# Reshaping a minibinder against a MarR family regulator

The target is a MarR family DNA-binding transcriptional regulator from Actinomycetes.

Target sequence: MTGTKTAGGAAGEATLVGRWRDLQERYLTTAASIERGLNSEHGLGLSDFEVLDLIAENDDPDSPCRMKDLSKISPMTQSALSRIVDRLEKSGLVTRNSCAEDRRALMVSITDQGHQLHQQAQQTHRRLLRETLGS

Starting binder: SEARERLERAAEEYLRALAESHGVPFEEAVRLARLIAREARRQLREGGETLAEIYESLARMLGERERGDLLLGILEAVFIVMYNFEQ

This is the structural model for those sequences.
């Protein structure tokens, strides 16, 4: 009754660092796969999808999504976020409007076309995650 | 060395995907990655700041530029490689 494992089974710094590097490699490989798949199937980058996904999840007529609120929940800077939203707007997926309560604040709303693309892109995203991380 | 090569190859693969999705030649994305790496190394040598603090500073600066979202993806890949193989 013997378990077979490498003789140096005690965790050392090399083993811990090796697992960390494997996780980082897996992240980069997964991100590359998702970037390519979203671009090929929908003409979206991964960052485009992540922002569209955030807007779609916060699309509430009673509590409209503000640009500054997106900045609070996104790891992106305000400039990068604004550029992605501009690209999504030019593609007809979202619109920006001034806020009635604060005319200097910009609201972001997803369009019907944006909802349709988001649903399709979400399926692609979940499939690629399963194919790269799920197993 | 083998783990380093695999991680660098994965970073290159991500860089190619980023470049393609942004309509940018891969050679330009590589040039930008080298510039980001050089600036990060300069700040490490000259500042008393941690890699995390340098990452935040560069992320803020890059987000204010014309291709902020592309540059942020490049920064992420560069820092992963640097963290593992720079000391």
């Amino acid at each position: 009754m013997t378990g077979t494992k490498t003789a140096g089974g005690a965790a050392g710094e090399a083993t811990l660092v090796g697992r960390w590097r494997d996780l980082q490699e897996r992240y980069l490989t997964t991100a590359a796969s998702i970037e390519r798949g979203l671009n090929s199937e929908h003409g979206l980058g991964l960052s485009d999808f992540e922002v569209l996904d955030l807007i779609a999840e916060n699309d509430d007529p009673d509590s409209p999504c503000r640009m500054k609120d997106l900045s609070k929940i996104s790891p992106m800077t305000q400039s990068a976020l604004s550029r992605i939203v501009d690209r999504l707007e030019k593609s007809g997926l979202v619109t920006r409007n001034s806020c009635a309560e604060d005319r200097r604040a910009l609201m972001v709303s997803i369009t019907d076309q944006g909802h349709q693309l988001h649903q399709q892109a979400q399926q692609t995203h979940r499939r690629l995650l399963r194919e790269t991380l799920g197993s | 060395s083998e783990a380093r090569e695999r991680l660098e190859r994965a970073a290159e693969e991500y860089l190619r995907a980023l470049a393609e999705s942004h309509g940018v030649p891969f050679e330009e994305a590589v040039r930008l990655a080298r510039l980001i790496a050089r600036e990060a190394r300069r700040q490490l040598r000259e500042g008393g700041e941690t890699l995390a603090e340098i990452y935040e500073s560069l992320a803020r600066m890059l987000g204010e530029r014309e291709r902020g979202d592309l540059l942020l993806g490049i920064l992420e890949a560069v820092f992963i490689v640097m963290y593992n193989f720079e000391q």

All structures and outcomes here are computed rather than measured, and real binding may differ.

## Step 1: p.Arg65Tyr + p.Ala77Val

The binder's loop residue Arg65 grazed the target's Arg83, while Ala77, on helix 4, lay just within reach of the target's Leu28. The calculation strongly disfavored the pair, so the starting design remained the parent, the best design so far. No reliable pose emerged, and neither replacement could be singled out.

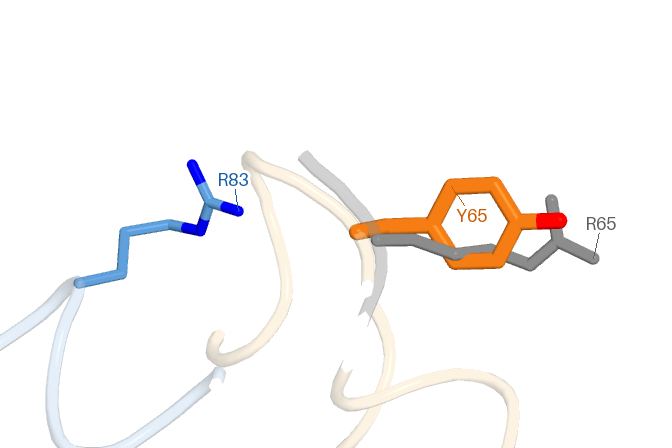
p.Arg65Tyr beside Arg83, with the old side chain in gray, the new one in orange and the target in blue. The close-ups each come from a single predicted structure, whose polar contacts are dashed; the text follows the consensus of the predictions, so the two can differ.

## Step 2: p.Glu13Trp + p.Phe85Trp

Glu13, on binder helix 1, packed against the target's Ala32 and Arg36 and formed a salt bridge with the latter. Phe85, on helix 4, rested on the target's Arg21. The modelled interface deteriorated sharply, leaving no trustworthy pose. Lost charge pairing or excess bulk could have been responsible.

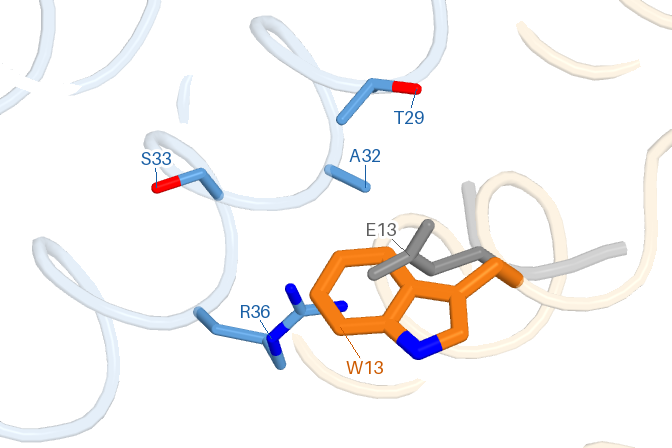
p.Glu13Trp with the target's Thr29, Ala32 and Arg36.

## Step 3: p.Ala17Trp

The binder's Ala17, on helix 1, nestled against the target's Ala32, Glu35 and Arg36. Tryptophan was heavily disfavored by the calculation, and the binder could not be placed with confidence. A space suited to a methyl group probably could not hold an indole ring.

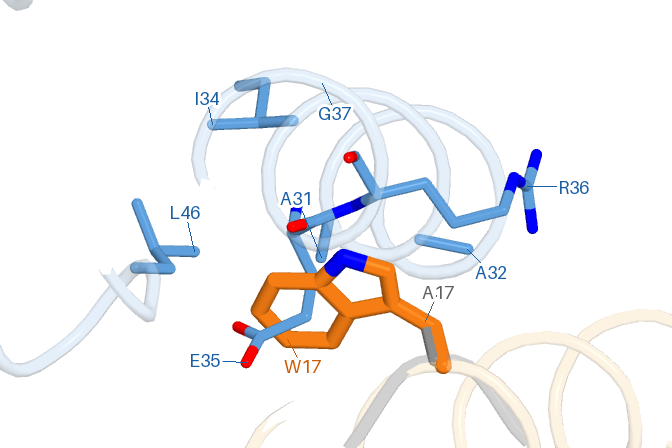
p.Ala17Trp among the target's Ala32, Glu35 and Arg36.

## Step 4: p.Leu7Arg

Early in binder helix 1, Leu7 lay against the target's Gln24 and Glu25. With arginine, the modelled interface deteriorated. The pose was too uncertain to interpret, but the result suggested that nonpolar packing mattered more here than a positive charge near the target's Glu25.

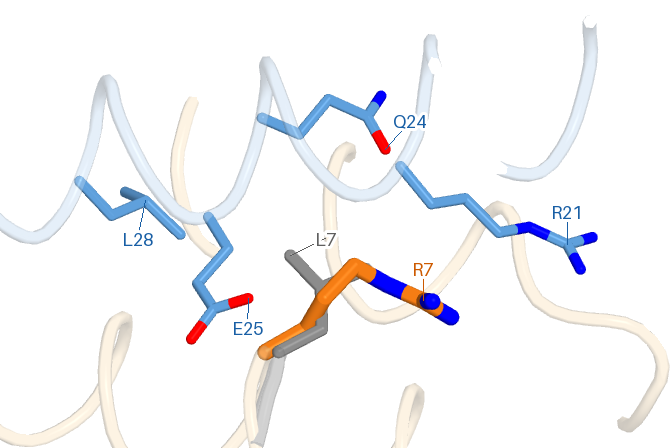
p.Leu7Arg near the target's Arg21, Gln24, Glu25 and Leu28.

## Step 5: p.Glu64Asp + p.Arg65Met

The binder's Glu64, ending helix 3, brushed the target's Ser79, and neighboring Arg65 had only slight contact with the target's Arg83. The calculation favored the pair, which became the new parent.

Asp64 packed against the target's Ser79 and hydrogen-bonded to it, while Met65 made a backbone hydrogen bond with the target's Arg83. The shorter acid may have fitted better, and methionine may have relieved repulsion between arginines, but this step could not separate their contributions.

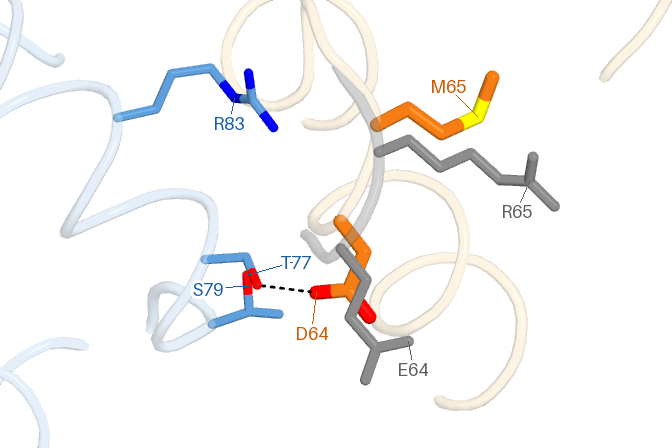
p.Glu64Asp + p.Arg65Met with the target's Thr77, Ser79 and Arg83.

## Step 6: p.Ala11Met

Ala11, on binder helix 1, sat at the edge of contact with the target's Leu28. Methionine was disfavored by the calculation. Despite its length, it still only skimmed that leucine, so it apparently added bulk without useful packing.

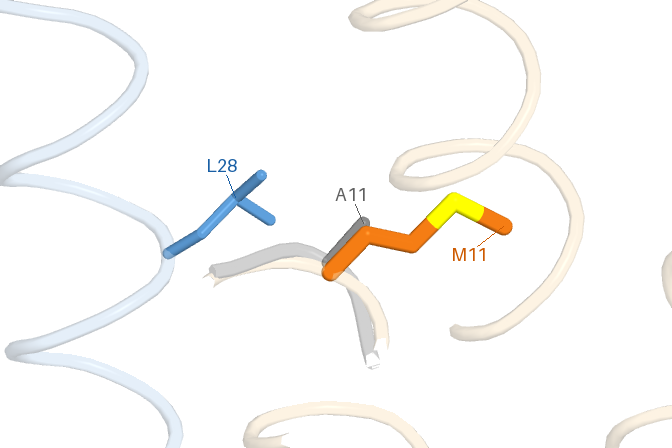
p.Ala11Met beside the target's Leu28.

## Step 7: p.Ser21Ala + p.Glu49Arg

The binder's Ser21, on helix 1, hydrogen-bonded to the target's Glu35 and packed against it and Asn39. Glu49, in a binder loop, had no lasting target contact. The modelled interface deteriorated greatly.

Ala21 retained only the packing on the target's Asn39, and Arg49 found no steady partner. The missing hydroxyl was a plausible cause, although the charge reversal could also have contributed.

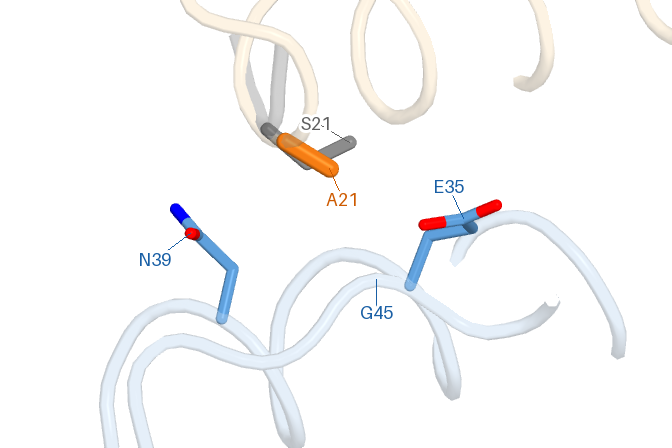
p.Ser21Ala with the target's Glu35, Asn39 and Gly45.

## Step 8: p.Arg60Glu

On binder helix 3, Arg60 made glancing contact with the target's Thr77. Glutamate was favored by the calculation and joined the parent. It had no persistent target contact, so the contacts did not explain the gain. An effect on overall charge or on the binder's own helix was possible.

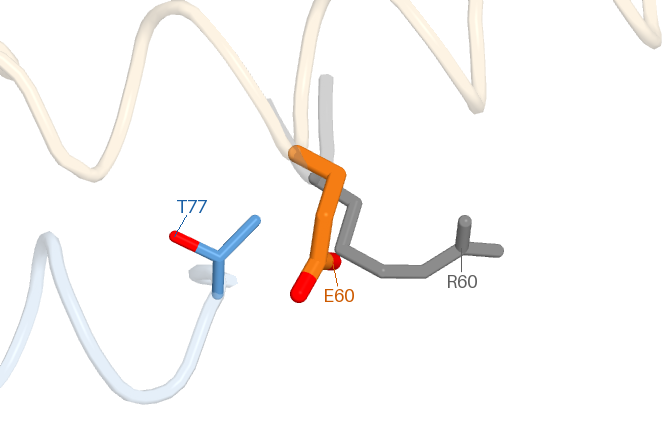
p.Arg60Glu near the target's Thr77.

## Step 9: p.Glu13Asp + p.Ser21Arg

In the parent, Glu13 packed on the target's Ala32 and paired with its Arg36, while Ser21 hydrogen-bonded to its Glu35. The calculation strongly disfavored these replacements.

Asp13 kept the charge but seemed too short for the salt bridge. The binder's new Arg21 lay against the target's Asn39 and Gly45 instead of pairing with Glu35. Farther away, the binder's Asp69 lost its packing on the target's Ile84.

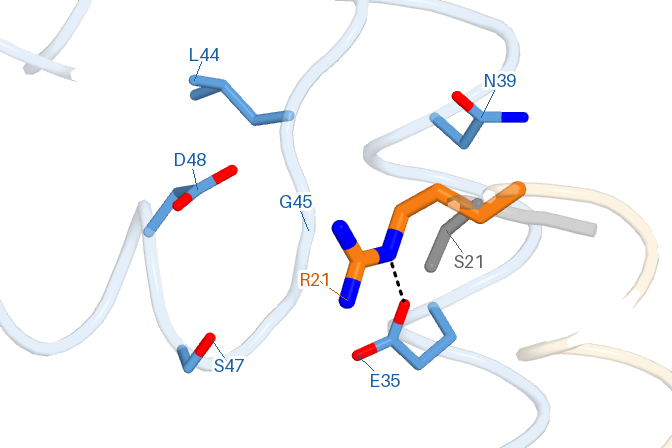
p.Ser21Arg with the target's Glu35, Asn39 and Gly45.

## Step 10: p.Ser21Ala

This time the binder's Ser21, which touched the target's Glu35 and Asn39, was replaced alone. The modelled interface deteriorated.

The hydrogen bond to the target's Glu35 disappeared, as did packing on that residue by binder positions 17 and 21. The binder's Gly63 also lost a backbone hydrogen bond with the target's Arg83. The small hydroxyl therefore appeared to help seat the binder.

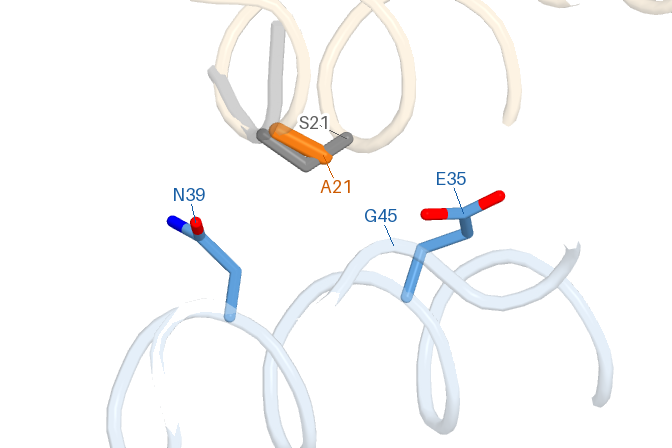
p.Ser21Ala shown against the target's Glu35 and Asn39.

## Step 11: p.Glu20Phe + p.Asp64Glu

Glu20, on binder helix 1, grazed the target's Arg36 and Asn39. The binder's Asp64 packed on the target's Ser79, hydrogen-bonded to it, and made a backbone hydrogen bond with Arg83. This combination was disfavored by the calculation.

Phe20 packed on the target's Asn39, and Glu64 kept the hydrogen bonds but lost the close packing. Either a looser fit at 64 or the loss of an acid near the target's Arg36 might have been the cost.

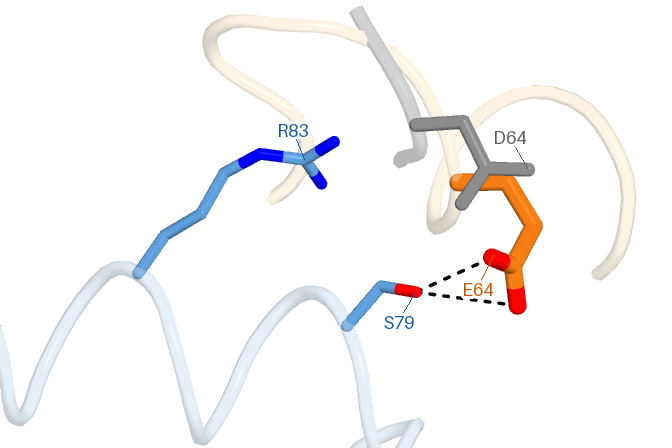
p.Asp64Glu with the target's Ser79 and Arg83.

## Step 12: p.Glu13Tyr

The binder's Glu13 lay against the target's Ala32 and formed the salt bridge with its Arg36. Tyrosine alone made the modelled interface deteriorate severely, with no dependable pose. Like tryptophan and aspartate before it, it lacked glutamate's combination of reach and negative charge, which this position seemed to need.

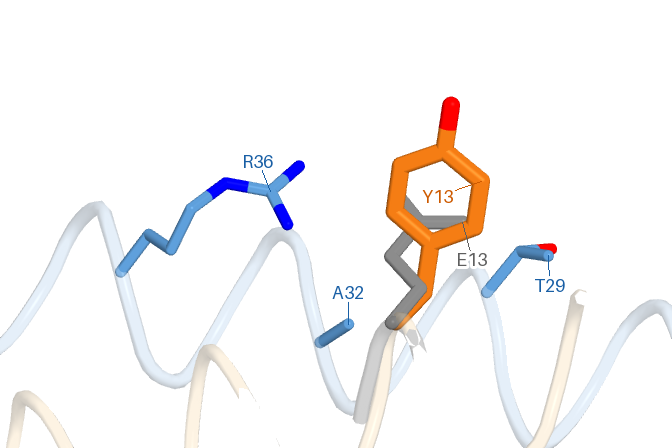
p.Glu13Tyr near the target's Thr29, Ala32 and Arg36.

## Step 13: p.Ala10Gly

Ala10, on binder helix 1, fitted against the target's Glu25 and Leu28. The calculation disfavored glycine. It only brushed the target's Leu28 and Thr29, although the binder's Gly63 gained a backbone hydrogen bond with the target's Thr77. Removing the methyl group probably cost both packing and helix stability.

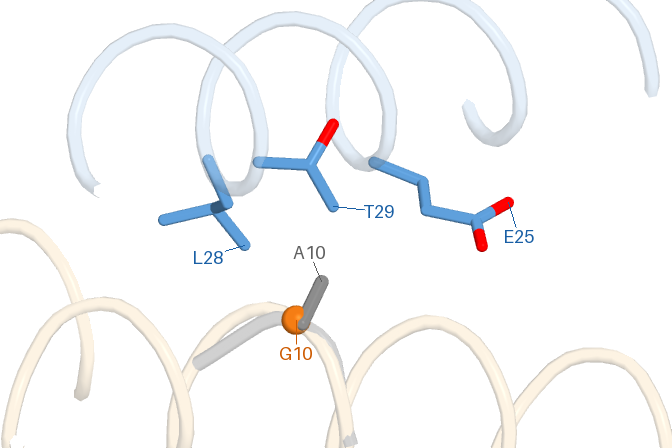
p.Ala10Gly with the target's Glu25, Leu28 and Thr29.

## Step 14: p.Ala11Ile + p.Phe85Tyr

The binder's Ala11 just reached the target's Leu28, and Phe85 packed on the target's Arg21. Together, the replacements caused a large deterioration in the modelled interface.

Ile11 gained no packing, Tyr85 had no stable target contact, and the binder's Tyr14 lost its packing on the target's Ala32. A branched side chain may have disturbed helix 1, or the added hydroxyl may have displaced the ring at 85.

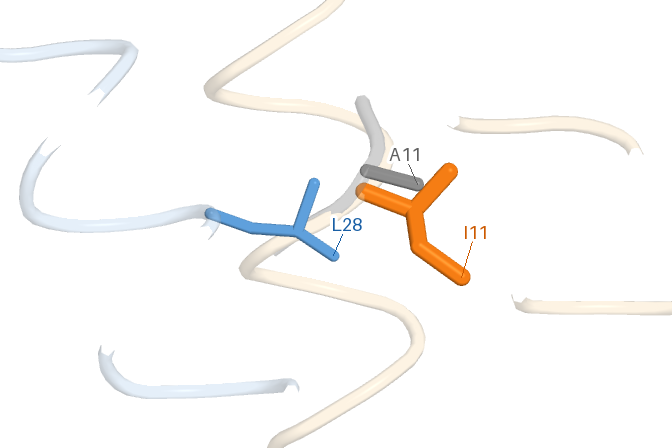
p.Ala11Ile beside the target's Leu28.

## Step 15: p.Ala17Asp + p.Asp64Ile

The parent's Ala17 packed on the target's Ala32 and Glu35, while Asp64 engaged the target's Ser79 and Arg83. The pair was strongly disfavored by the calculation, and no convincing pose remained. Either change was a plausible culprit: Asp17 would crowd an acid against the target's Glu35, and isoleucine has no side-chain group for hydrogen bonding.

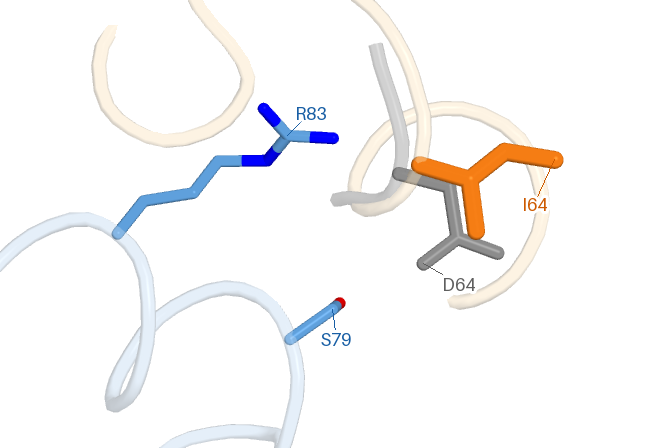
p.Asp64Ile near the target's Ser79 and Arg83.

## Step 16: p.Glu13Leu + p.Asn84Asp

The binder's Glu13 paired with the target's Arg36. Asn84, on binder helix 4, packed on the target's Arg21 and hydrogen-bonded to both it and Gln24. The modelled interface deteriorated markedly.

Leu13 merely grazed the target's Ala32. Asp84 gained a salt bridge with the target's Arg21 but gave up the asparagine's hydrogen bonds, and the binder's Phe85 no longer packed on that arginine. The new charge pair apparently could not offset the combined losses.

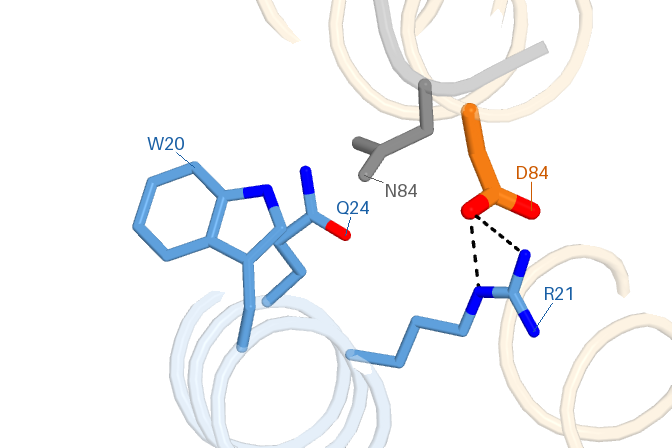
p.Asn84Asp with the target's Trp20, Arg21 and Gln24.

## Step 17: p.Gly73Arg

Gly73, on binder helix 4, had no regular contact with the target. With arginine, the modelled interface improved, and this variant became the parent.

Arg73 reached across to hydrogen-bond with the target's Ser47 and form a salt bridge with its Glu50. The binder's Leu72 also began packing on the target's Met76. The long, positive side chain probably exploited a polar patch without displacing an existing contact, and replacing glycine may have steadied the helix.

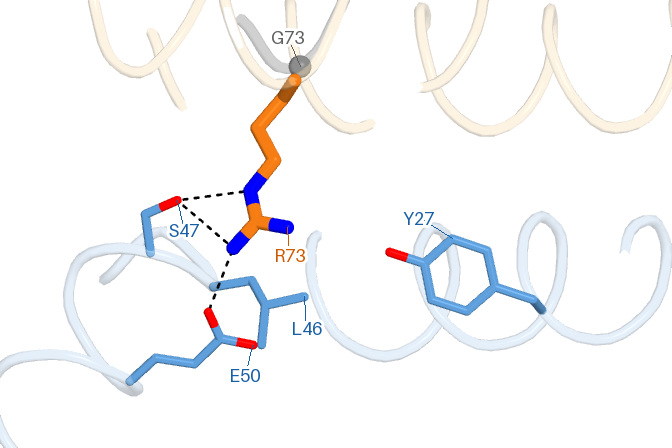
p.Gly73Arg with the target's Tyr27, Ser47 and Glu50.

## Step 18: p.Tyr14Leu + p.Gly63Ala

Tyr14, on binder helix 1, covered the target's Leu28, Ala31 and Ala32. Gly63, on helix 3, made backbone hydrogen bonds with the target's Ala80 and Arg83. The modelled interface was essentially unchanged in quality, and the parent was kept.

Leu14 lost the target's Leu28, while Ala63 traded the bond with the target's Ala80 for packing on Thr77. The binder's Arg73 switched its salt bridge from the target's Glu50 to Glu35. The contacts from binder Asp64 to target Arg83 and from binder Leu72 to target Met76 also lapsed. Gains and losses seemed to cancel.

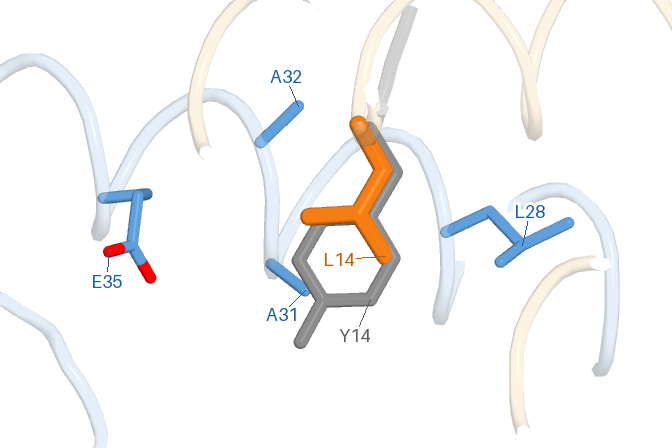
p.Tyr14Leu with the target's Leu28, Ala31, Ala32 and Glu35.

## The resulting design

The best design came from step 17 and carried p.Arg60Glu + p.Glu64Asp + p.Arg65Met + p.Gly73Arg. The calculation favored it by a wide margin over the starting binder and predicted its interface with confidence.

Final binder: SEARERLERAAEEYLRALAESHGVPFEEAVRLARLIAREARRQLREGGETLAEIYESLAEMLGDMERGDLLLRILEAVFIVMYNFEQ

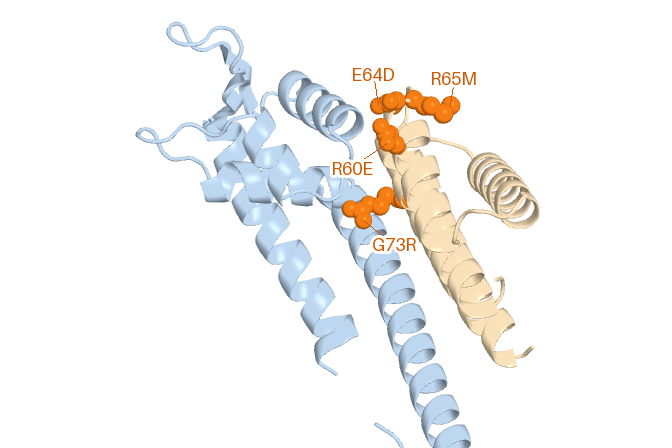
The final complex, with the target in pale blue, the binder in pale orange and side chains that differ from the start as orange spheres.

## What this target wants from a binder

Along the target helix bearing Leu28 and Ala32, the predictions favored a close fit from binder helix 1: nonpolar Leu7, small Ala10, Ala11 and Ala17, and broader packing from Tyr14. They also favored polar groups of the right length, with the binder's Glu13 reaching the target's Arg36 and Ser21 hydrogen-bonding to the target's Glu35.

Elsewhere, the preferred binder had Asp64 and Met65 beside the target's Ser79 and Arg83, an acid at 60, and a long, positive Arg73 facing the target's Ser47 and Glu50. It kept Asn84 and Phe85 against the target's Arg21, though these were only changed alongside other residues. Untested contacts completed the interface, including the binder's Arg6 with the target's Asp22 and Glu25, its Asp69 with the target's Arg87, and its Glu76 and Ile80 with the target's Tyr27.

The predictions argued against enlarging binder Ala11 or Ala17, trimming Ala10 to glycine, putting arginine at 7, or giving up Glu13 or Ser21. They favored preserving the snug fit of helix 1 and refining positions where target contact had been slight or absent, around the end of helix 3 and on helix 4.